Student: How does a binder grip a site made mostly of loops, where exposed backbone and charged side chains lie among aromatic rings? The target is a Post-SET domain-containing protein from Mucoromycota, and the binder is a nanobody.

Target sequence: MPATYTKEDTITDAEAVKKAYKPTHPGLFEVVYAEGSFNSELVASKDYKKDEVIVVVEGTTPGPKKYTSVQVSRDLHIELNSDLVFLNHSCDPSVSLDTDKMQLIANRDIKKGGPLTFFYPSSEWEMDQSFPCWCGAEKCSKSIQGAKYLSAETMDRYYVTSHIRELLNERGPEAAVAPPKKTT

Starting nanobody: QVQLVETGGGLVQPGGSLRLSCTASGFLFEDYVMNWVRQAPGKGLEWLSGISASGRITYYADSVKGRFTISRDNAKNTLYLQMNSLQPDDTAVYFCARQVAGSPYYAFNYWGQGTQVTVSS

This is the structural model for those sequences.
């Protein structure tokens, strides 16, 4: 049986976690754990050039839509089962997740220690848990709910996977009206 | 190891000015949104201002807009807060905070120890 991966979102002792931590992709990227909830992030372990394939994503398993899973086709979500689950969202993302080839690709030159972020709506039609966004990008969408709730004009600024492009074409150019904010 | 060190606090008379600095080390400063937060005696944390990684986009709480100016010098790994027209209710400990990259929330994963600003006659 392959080992199960569990994402630790709430950290009470960052020193202890760091001592026990073994990266799933040594030499490529690693988690920087920080105390508190959702304070951790994924950073590059070496320099990457624009358009470089950082990793081919392997070891995934089918799973339900939830905040740890990634949509890879119209009807399929997967668990990443690795440190890649710490890829945070950004409206000015440093990487793209190509779910057709299952590759993580640099959008720009990335220095060792630089954060790895992707645009969640590039692969996710409708988020399980929507959230307000404070990524600091000049054209930040402010609310991240999935590609369904973003205009075609907004989505045209980003890399998008084939299933998202198909769904956008079927919906039309205008964003859908978002449902009321969920209580969490 | 990530470190943020605030300097520039002190005692100032009402209407006066101070410039706070925050020196960063242990991370790629130019890749992170940075923020100033204060805590007045007996009060909770109050977010004041944020600045994008490049320094091109700035944000201000209404309580300080027009009086405070956030800036950064990425070559010096330093964040600044210029505070003008200070009043007694600006008395607080002022913290420099690094925002989690691409976080979905107001998540600040590293903080400085703070610098005291006291505004009194």
């Amino acid at each position: 049986m392959p080992a199960t991966y569990t994402k630790e979102d709430t950290i009470t002792d960052a020193e202890a976690v760091k001592k026990a931590y073994k990266p799933t992709h040594p030499g490529l990227f690693e988690v920087v754990y920080a105390e508190g909830s959702f304070n951790s992030e994924l950073v590059a372990s070496k320099d990457y050039k624009k358009d470089e394939v950082i990793v081919v994503v392997e070891g995934t398993t089918p799973g339900p839509k939830k905040y740890t899973s990634v949509q890879v086709s119209r009807d399929l979500h997967i668990e990443l089962n690795s440190d890649l689950v710490f890829l945070n969202h950004s409206c000015d993302p440093s990487v793209s997740l190509d779910t057709d080839k299952m590759q993580l690709i640099a959008n720009r030159d990335i220095k060792k220690g630089g954060p790895l972020t992707f645009f969640y709506p590039s692969s996710e039609w409708e988020m399980d848990q929507s959230f307000p966004c404070w990524c600091g990008a000049e054209k930040c969408s402010k609310s991240i709910q999935g590609a369904k709730y973003l205009s075609a004009e907004t989505m045209d600024r980003y890399y998008v996977t084939s299933h998202i492009r198909e769904l956008l074409n079927e919906r039309g150019p205008e964003a859908a009206v978002a449902p009321p904010k969920k209580t969490t | 190891q990530v470190q943020l060190v605030e300097t520039g606090g002190g005692l100032v008379q009402p209407g006066g000015s101070l410039r706070l600095s925050c020196t960063a080390s242990g991370f790629l400063f130019e890749d992170y949104v940075m923020n100033w937060v204060r805590q007045a005696p007996g009060k909770g944390l109050e977010w004041l201002s944020g600045i994008s990684a490049s320094g091109r986009i700035t944000y201000y709480a209404d309580s300080v807009k027009g009086r405070f100016t956030i800036s950064r010098d990425n070559a010096k790994n330093t964040l600044y807060l210029q505070m003008n027209s200070l009043q007694p209710d600006d008395t607080a400990v002022y913290f420099c905070a690094r925002q989690v990259a691409g976080s979905p929330y107001y998540a600040f994963n590293y903080w400085g120890q703070g610098t005291q600003v006291t505004v009194s006659s």

Tutor: It has to match both shape and polarity. All structures and binding outcomes here are computed predictions, not assay results. Numbering is sequential along each chain, with no antibody scheme, and each step is compared with the template, the best design so far.

Student: Binder Gly102, in CDR3, grazes target Asn88, His89, Thr117 and Cys135. How would binding shift with alanine in its place?

Tutor: It would likely weaken greatly. No reliable pose emerges, perhaps because even a methyl group crowds this spot.

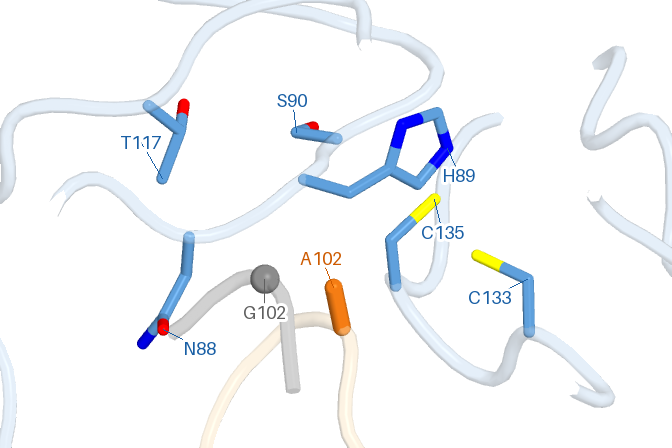
Alanine (orange) in place of Gly102 (gray), laid onto the template's pose, with target residues including Asn88, His89, Thr117 and Cys135 in blue. Throughout, dashed lines are the polar contacts of just the one model drawn; only those that persist from model to model count as bonds in the text.

Student: Binder Phe108, in CDR3, just brushes target Asn39. Does glutamine in its place cost us anything?

Tutor: Yes, much predicted binding is lost, and the pose becomes uncertain. So faint a contact doesn't explain that; the ring may support the loop itself.

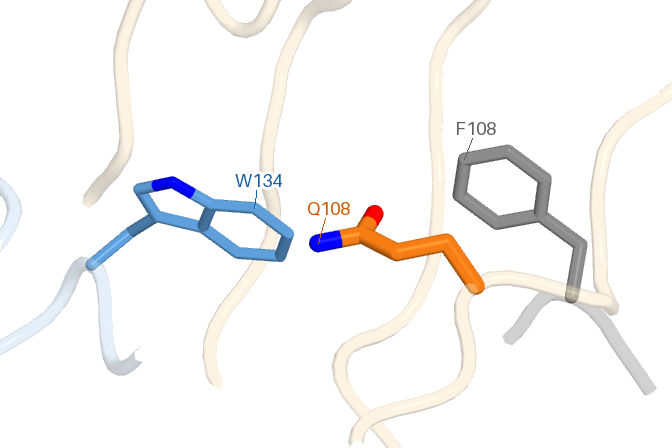
Glutamine in place of Phe108, with target Trp134.

Student: Binder Pro104, in CDR3, rests against target Phe131. Does alanine there enhance binding?

Tutor: No, it sharply reduces predicted binding. The complex has no dependable arrangement, possibly because alanine offers less surface and less backbone restraint.

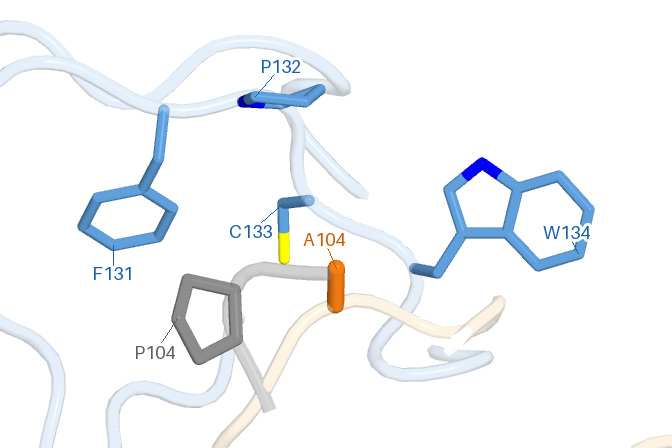
Alanine in place of Pro104, laid onto the template's pose, with target Phe131, Pro132, Cys133 and Trp134.

Student: Verdict on tryptophan in place of Pro104, against that same target ring?

Tutor: Strongly detrimental in the prediction, with no trustworthy pose. Extra surface apparently cannot replace proline's compact shape.

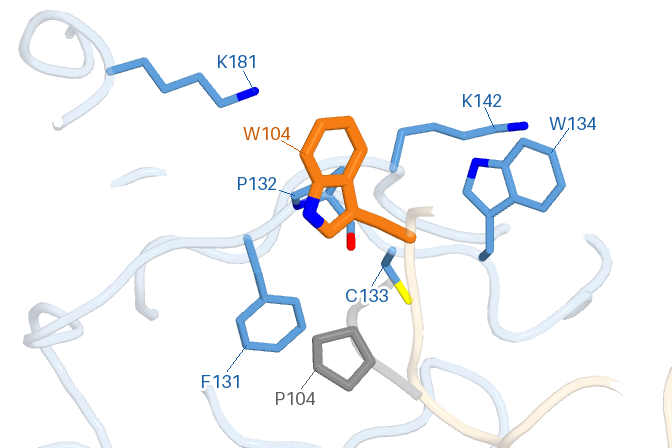
Tryptophan in place of Pro104, laid onto the template's pose, with target residues including Phe131 and Trp134.

Student: Binder Asn109, in CDR3, lies against target Asn39 and hydrogen-bonds to its backbone. How would binding shift with aspartate there?

Tutor: It would probably fall steeply, and the binder's placement is unresolved. Aspartate keeps the size but adds charge and lacks the amide's hydrogen-bond donor; either could matter.

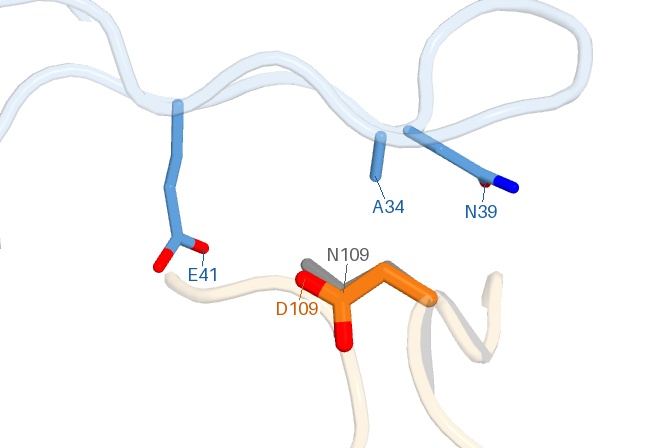
Aspartate in place of Asn109, laid onto the template's pose, with target Ala34, Asn39 and Glu41.

Student: Binder Tyr32, in CDR1, touches target Pro115 and hydrogen-bonds to Glu41, while binder Phe108 skims target Asn39. Does threonine in place of Tyr32, with proline in place of Phe108, cost us anything?

Tutor: Yes, a great deal of predicted binding, and no clear pose remains. Threonine may be too short and proline may distort CDR3, but this step cannot separate them.

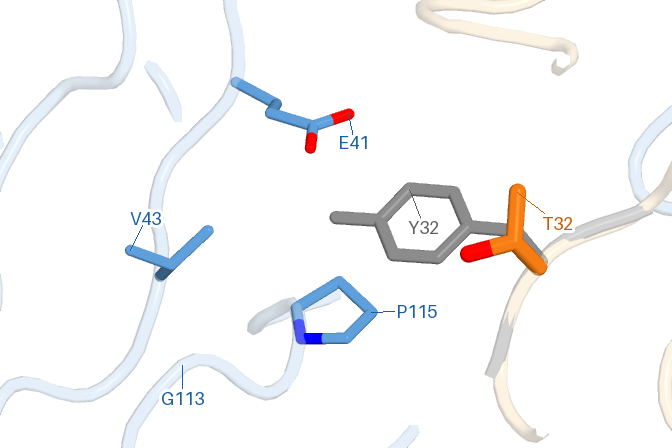
Threonine in place of Tyr32, laid onto the template's pose, with target Glu41, Val43, Gly113 and Pro115.

Student: Binder Ala53, in CDR2, has no lasting target contact. Does glycine in its place enhance binding?

Tutor: Yes, it enhances predicted binding and joins the template. Gly53 makes no steady contact either, but neighboring Ser52 now meets target Gly136. Glycine may let CDR2 settle closer.

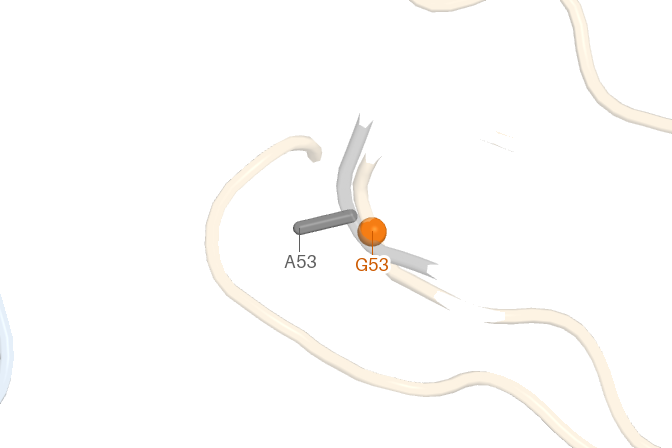
Glycine in place of Ala53, with no target residue near enough to draw.

Student: Binder Val100, in CDR3, leans on target Asn39. Verdict on phenylalanine in its place?

Tutor: Predicted to be severely detrimental. No convincing pose forms, which suggests the ring is too bulky for the space valine fills.

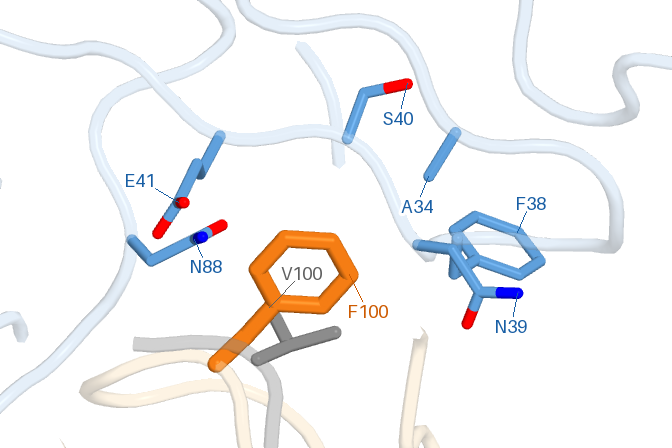
Phenylalanine in place of Val100, with target residues including Phe38, Asn39 and Glu41.

Student: Binder Tyr106, in CDR3, sits against target Trp134. How would binding shift with leucine there?

Tutor: It would probably strengthen, so the template now carries Gly53 and Leu106. Leucine keeps the contact with target Trp134, and binder Leu28 picks up one with target Gly113, also seen in the starting design. Leucine may fit the indole more comfortably, though the contacts don't establish why.

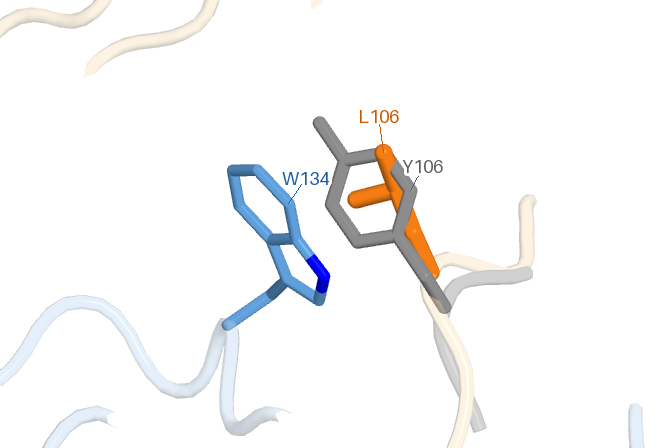
Leucine in place of Tyr106, with target Trp134.

Student: Binder Asp31, in CDR1, touches target Pro115, and binder Asn109 bonds to the backbone of target Asn39. Does isoleucine in place of Asp31, with arginine in place of Asn109, cost us anything?

Tutor: Yes, the computed loss is large, and the pose is unreliable. Losing the asparagine is a plausible cause, given the aspartate result, but neither substitution is isolated.

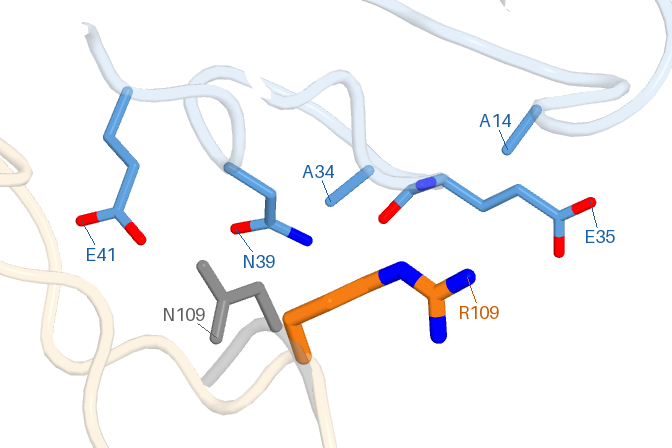
Arginine in place of Asn109, with target residues including Ala34, Asn39 and Glu41.

Student: Binder Arg56, in CDR2, lies against target Glu138 and forms a salt bridge with it. Does aspartate there enhance binding?

Tutor: No, it greatly reduces expected binding. Asp56 holds no steady target contact. The likely reason is that an attractive charge pair becomes a repulsive one.

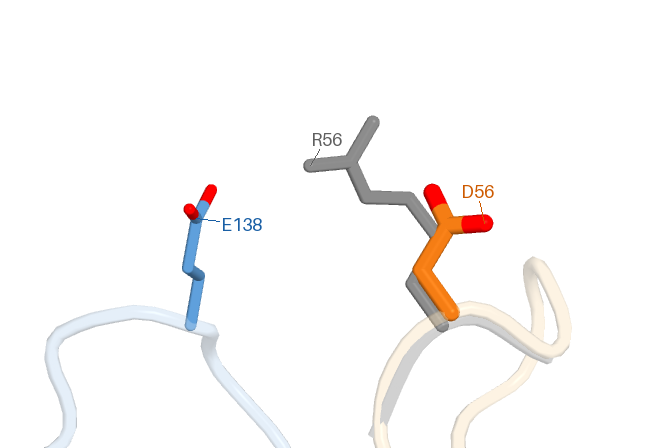
Aspartate in place of Arg56, with target Glu138.

Student: Verdict on isoleucine in place of Pro104, the binder's contact with target Phe131?

Tutor: Highly detrimental to modelled binding, with no settled pose. Small, aromatic and branched replacements all fare badly, so proline's ring and its hold on the backbone probably matter more than hydrophobicity.

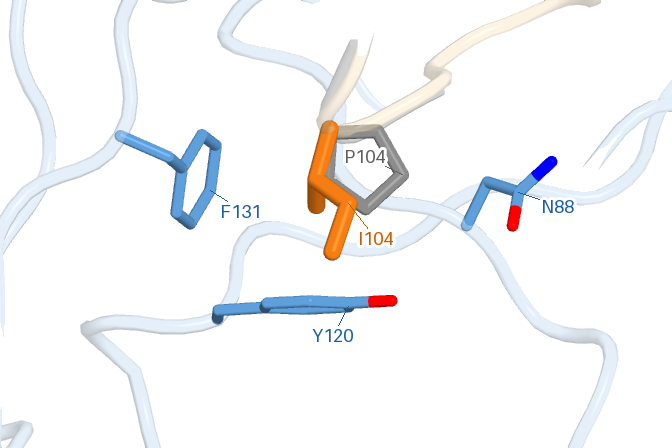
Isoleucine in place of Pro104, with target Asn88, Tyr120 and Phe131.

Student: Binder Tyr105, in CDR3, rests on target Phe38. How would binding shift with phenylalanine there?

Tutor: It would probably not shift, and the template keeps tyrosine. Phenylalanine meets the same target ring, suggesting that the hydroxyl adds little.

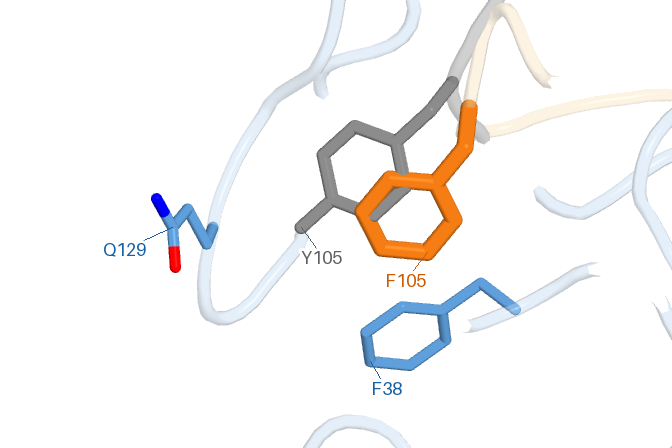
Phenylalanine in place of Tyr105, with target Phe38 and Gln129.

Student: Binder Gly102 lightly touches target Asn88, His89 and Thr117 in this template. Does tyrosine in its place cost us anything?

Tutor: Yes, predicted binding drops heavily, leaving no credible pose. As with alanine, there may be no room for a side chain, or the loop may need backbone angles that favor glycine.

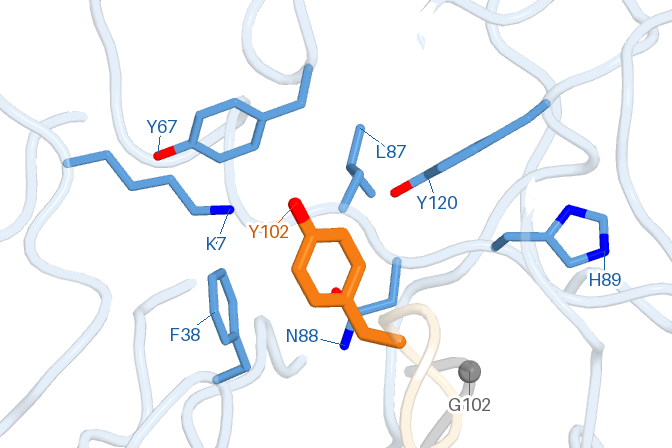
Tyrosine in place of Gly102, laid onto the template's pose, with target residues including Phe38, Asn88, His89 and Tyr120.

Student: Binder Ala101, in CDR3, touches target Pro115, and its backbone hydrogen-bonds to target Glu41 and Asn88. Does asparagine there enhance binding?

Tutor: No, computed binding is far weaker, and the pose is in doubt. A larger, polar side chain may push the backbone away from those partners.

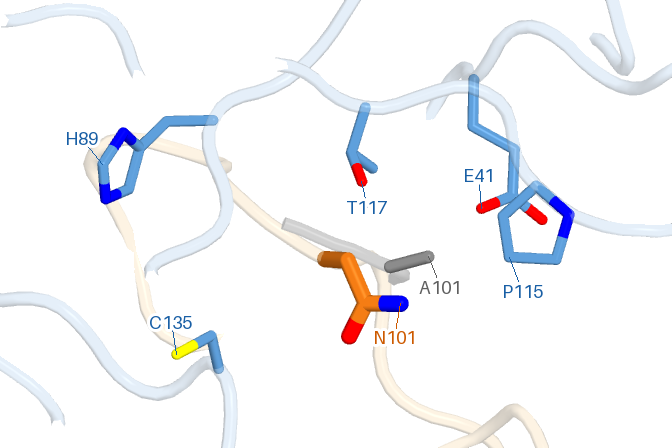
Asparagine in place of Ala101, with target residues including Glu41, His89 and Pro115.

Student: Binder Asp31 contacts target Pro115, while binder Ser103, in CDR3, only grazes target Asn88 and His89. Verdict on tyrosine in place of Asp31 together with glycine in place of Ser103?

Tutor: Beneficial in the prediction, and both enter the template. Tyr31 covers target Gly114 and Pro115, and Gly103 forms a backbone-to-backbone hydrogen bond with target His89. The ring probably adds contact surface while glycine lets the loop approach, but neither can take the credit alone.

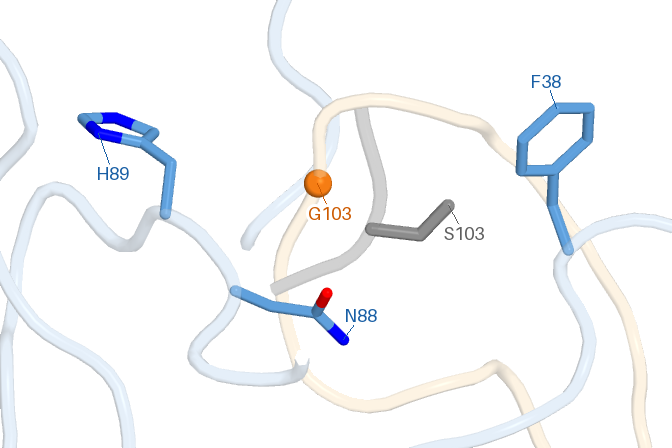
Glycine in place of Ser103, with target Phe38, Asn88 and His89.

Student: Binder Tyr32 still hydrogen-bonds to target Glu41 and lies against it and Pro115. How would binding shift with only threonine in place of Tyr32?

Tutor: It would likely weaken drastically. Thr32 keeps no steady target contact, presumably because its hydroxyl cannot reach as far and it has no ring. This substitution is thus damaging even without proline in place of Phe108.

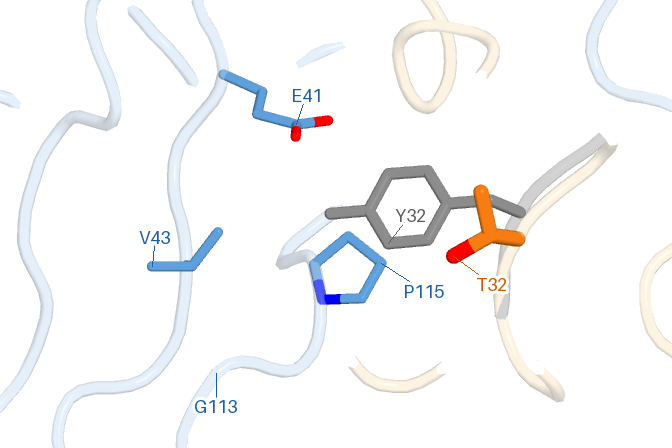
Threonine in place of Tyr32, with target Glu41, Val43, Gly113 and Pro115.

Student: Which design ranks highest overall?

Tutor: The one with tyrosine in place of Asp31, glycine in place of both Ala53 and Ser103, and leucine in place of Tyr106. Its predicted binding is far better than the starting design's, and its interface is modelled with confidence.

Its sequence: QVQLVETGGGLVQPGGSLRLSCTASGFLFEYYVMNWVRQAPGKGLEWLSGISGSGRITYYADSVKGRFTISRDNAKNTLYLQMNSLQPDDTAVYFCARQVAGGPYLAFNYWGQGTQVTVSS

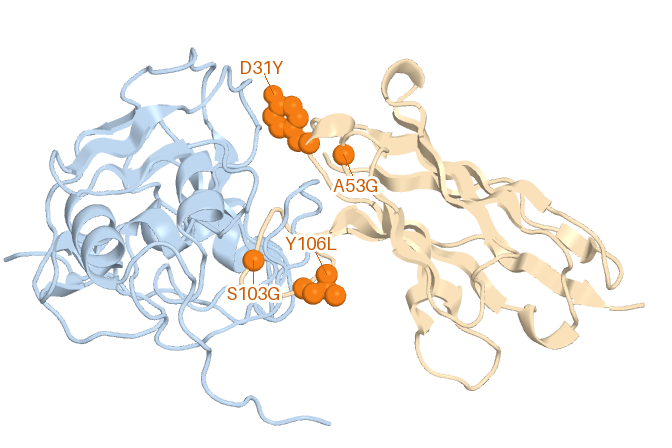
The whole final complex, with the target pale blue, the binder pale orange and the side chains that differ from the start as orange spheres.

Student: So what does this target want from a binder?

Tutor: The predictions favor a compact CDR3 that brings its backbone to the target. Binder Ala101 bonds to target Glu41 and Asn88, and binder Gly103 to target His89, with Gly102 between them. Nonpolar surfaces then meet the target's rings: binder Pro104 on Phe131, tyrosine or phenylalanine at 105 on Phe38, and Leu106 on Trp134. Binder Val100 and Asn109 both suit target Asn39, and binder Phe108 is worth keeping despite its scant contact.

In CDR1 they favor Tyr31 and Tyr32 over target Pro115, with Tyr32 reaching target Glu41. In CDR2 they favor glycine at 53 and a positive Arg56 facing target Glu138. Binder Arg98 also pairs with target Glu41, and binder Gln99 bonds to the backbone of target Trp134, though no step varies either.

The predictions argue against added bulk at binder positions 100 to 102, replacing Pro104 or Phe108, shortening Tyr32, an acid at 56, or a charged residue in place of Asn109.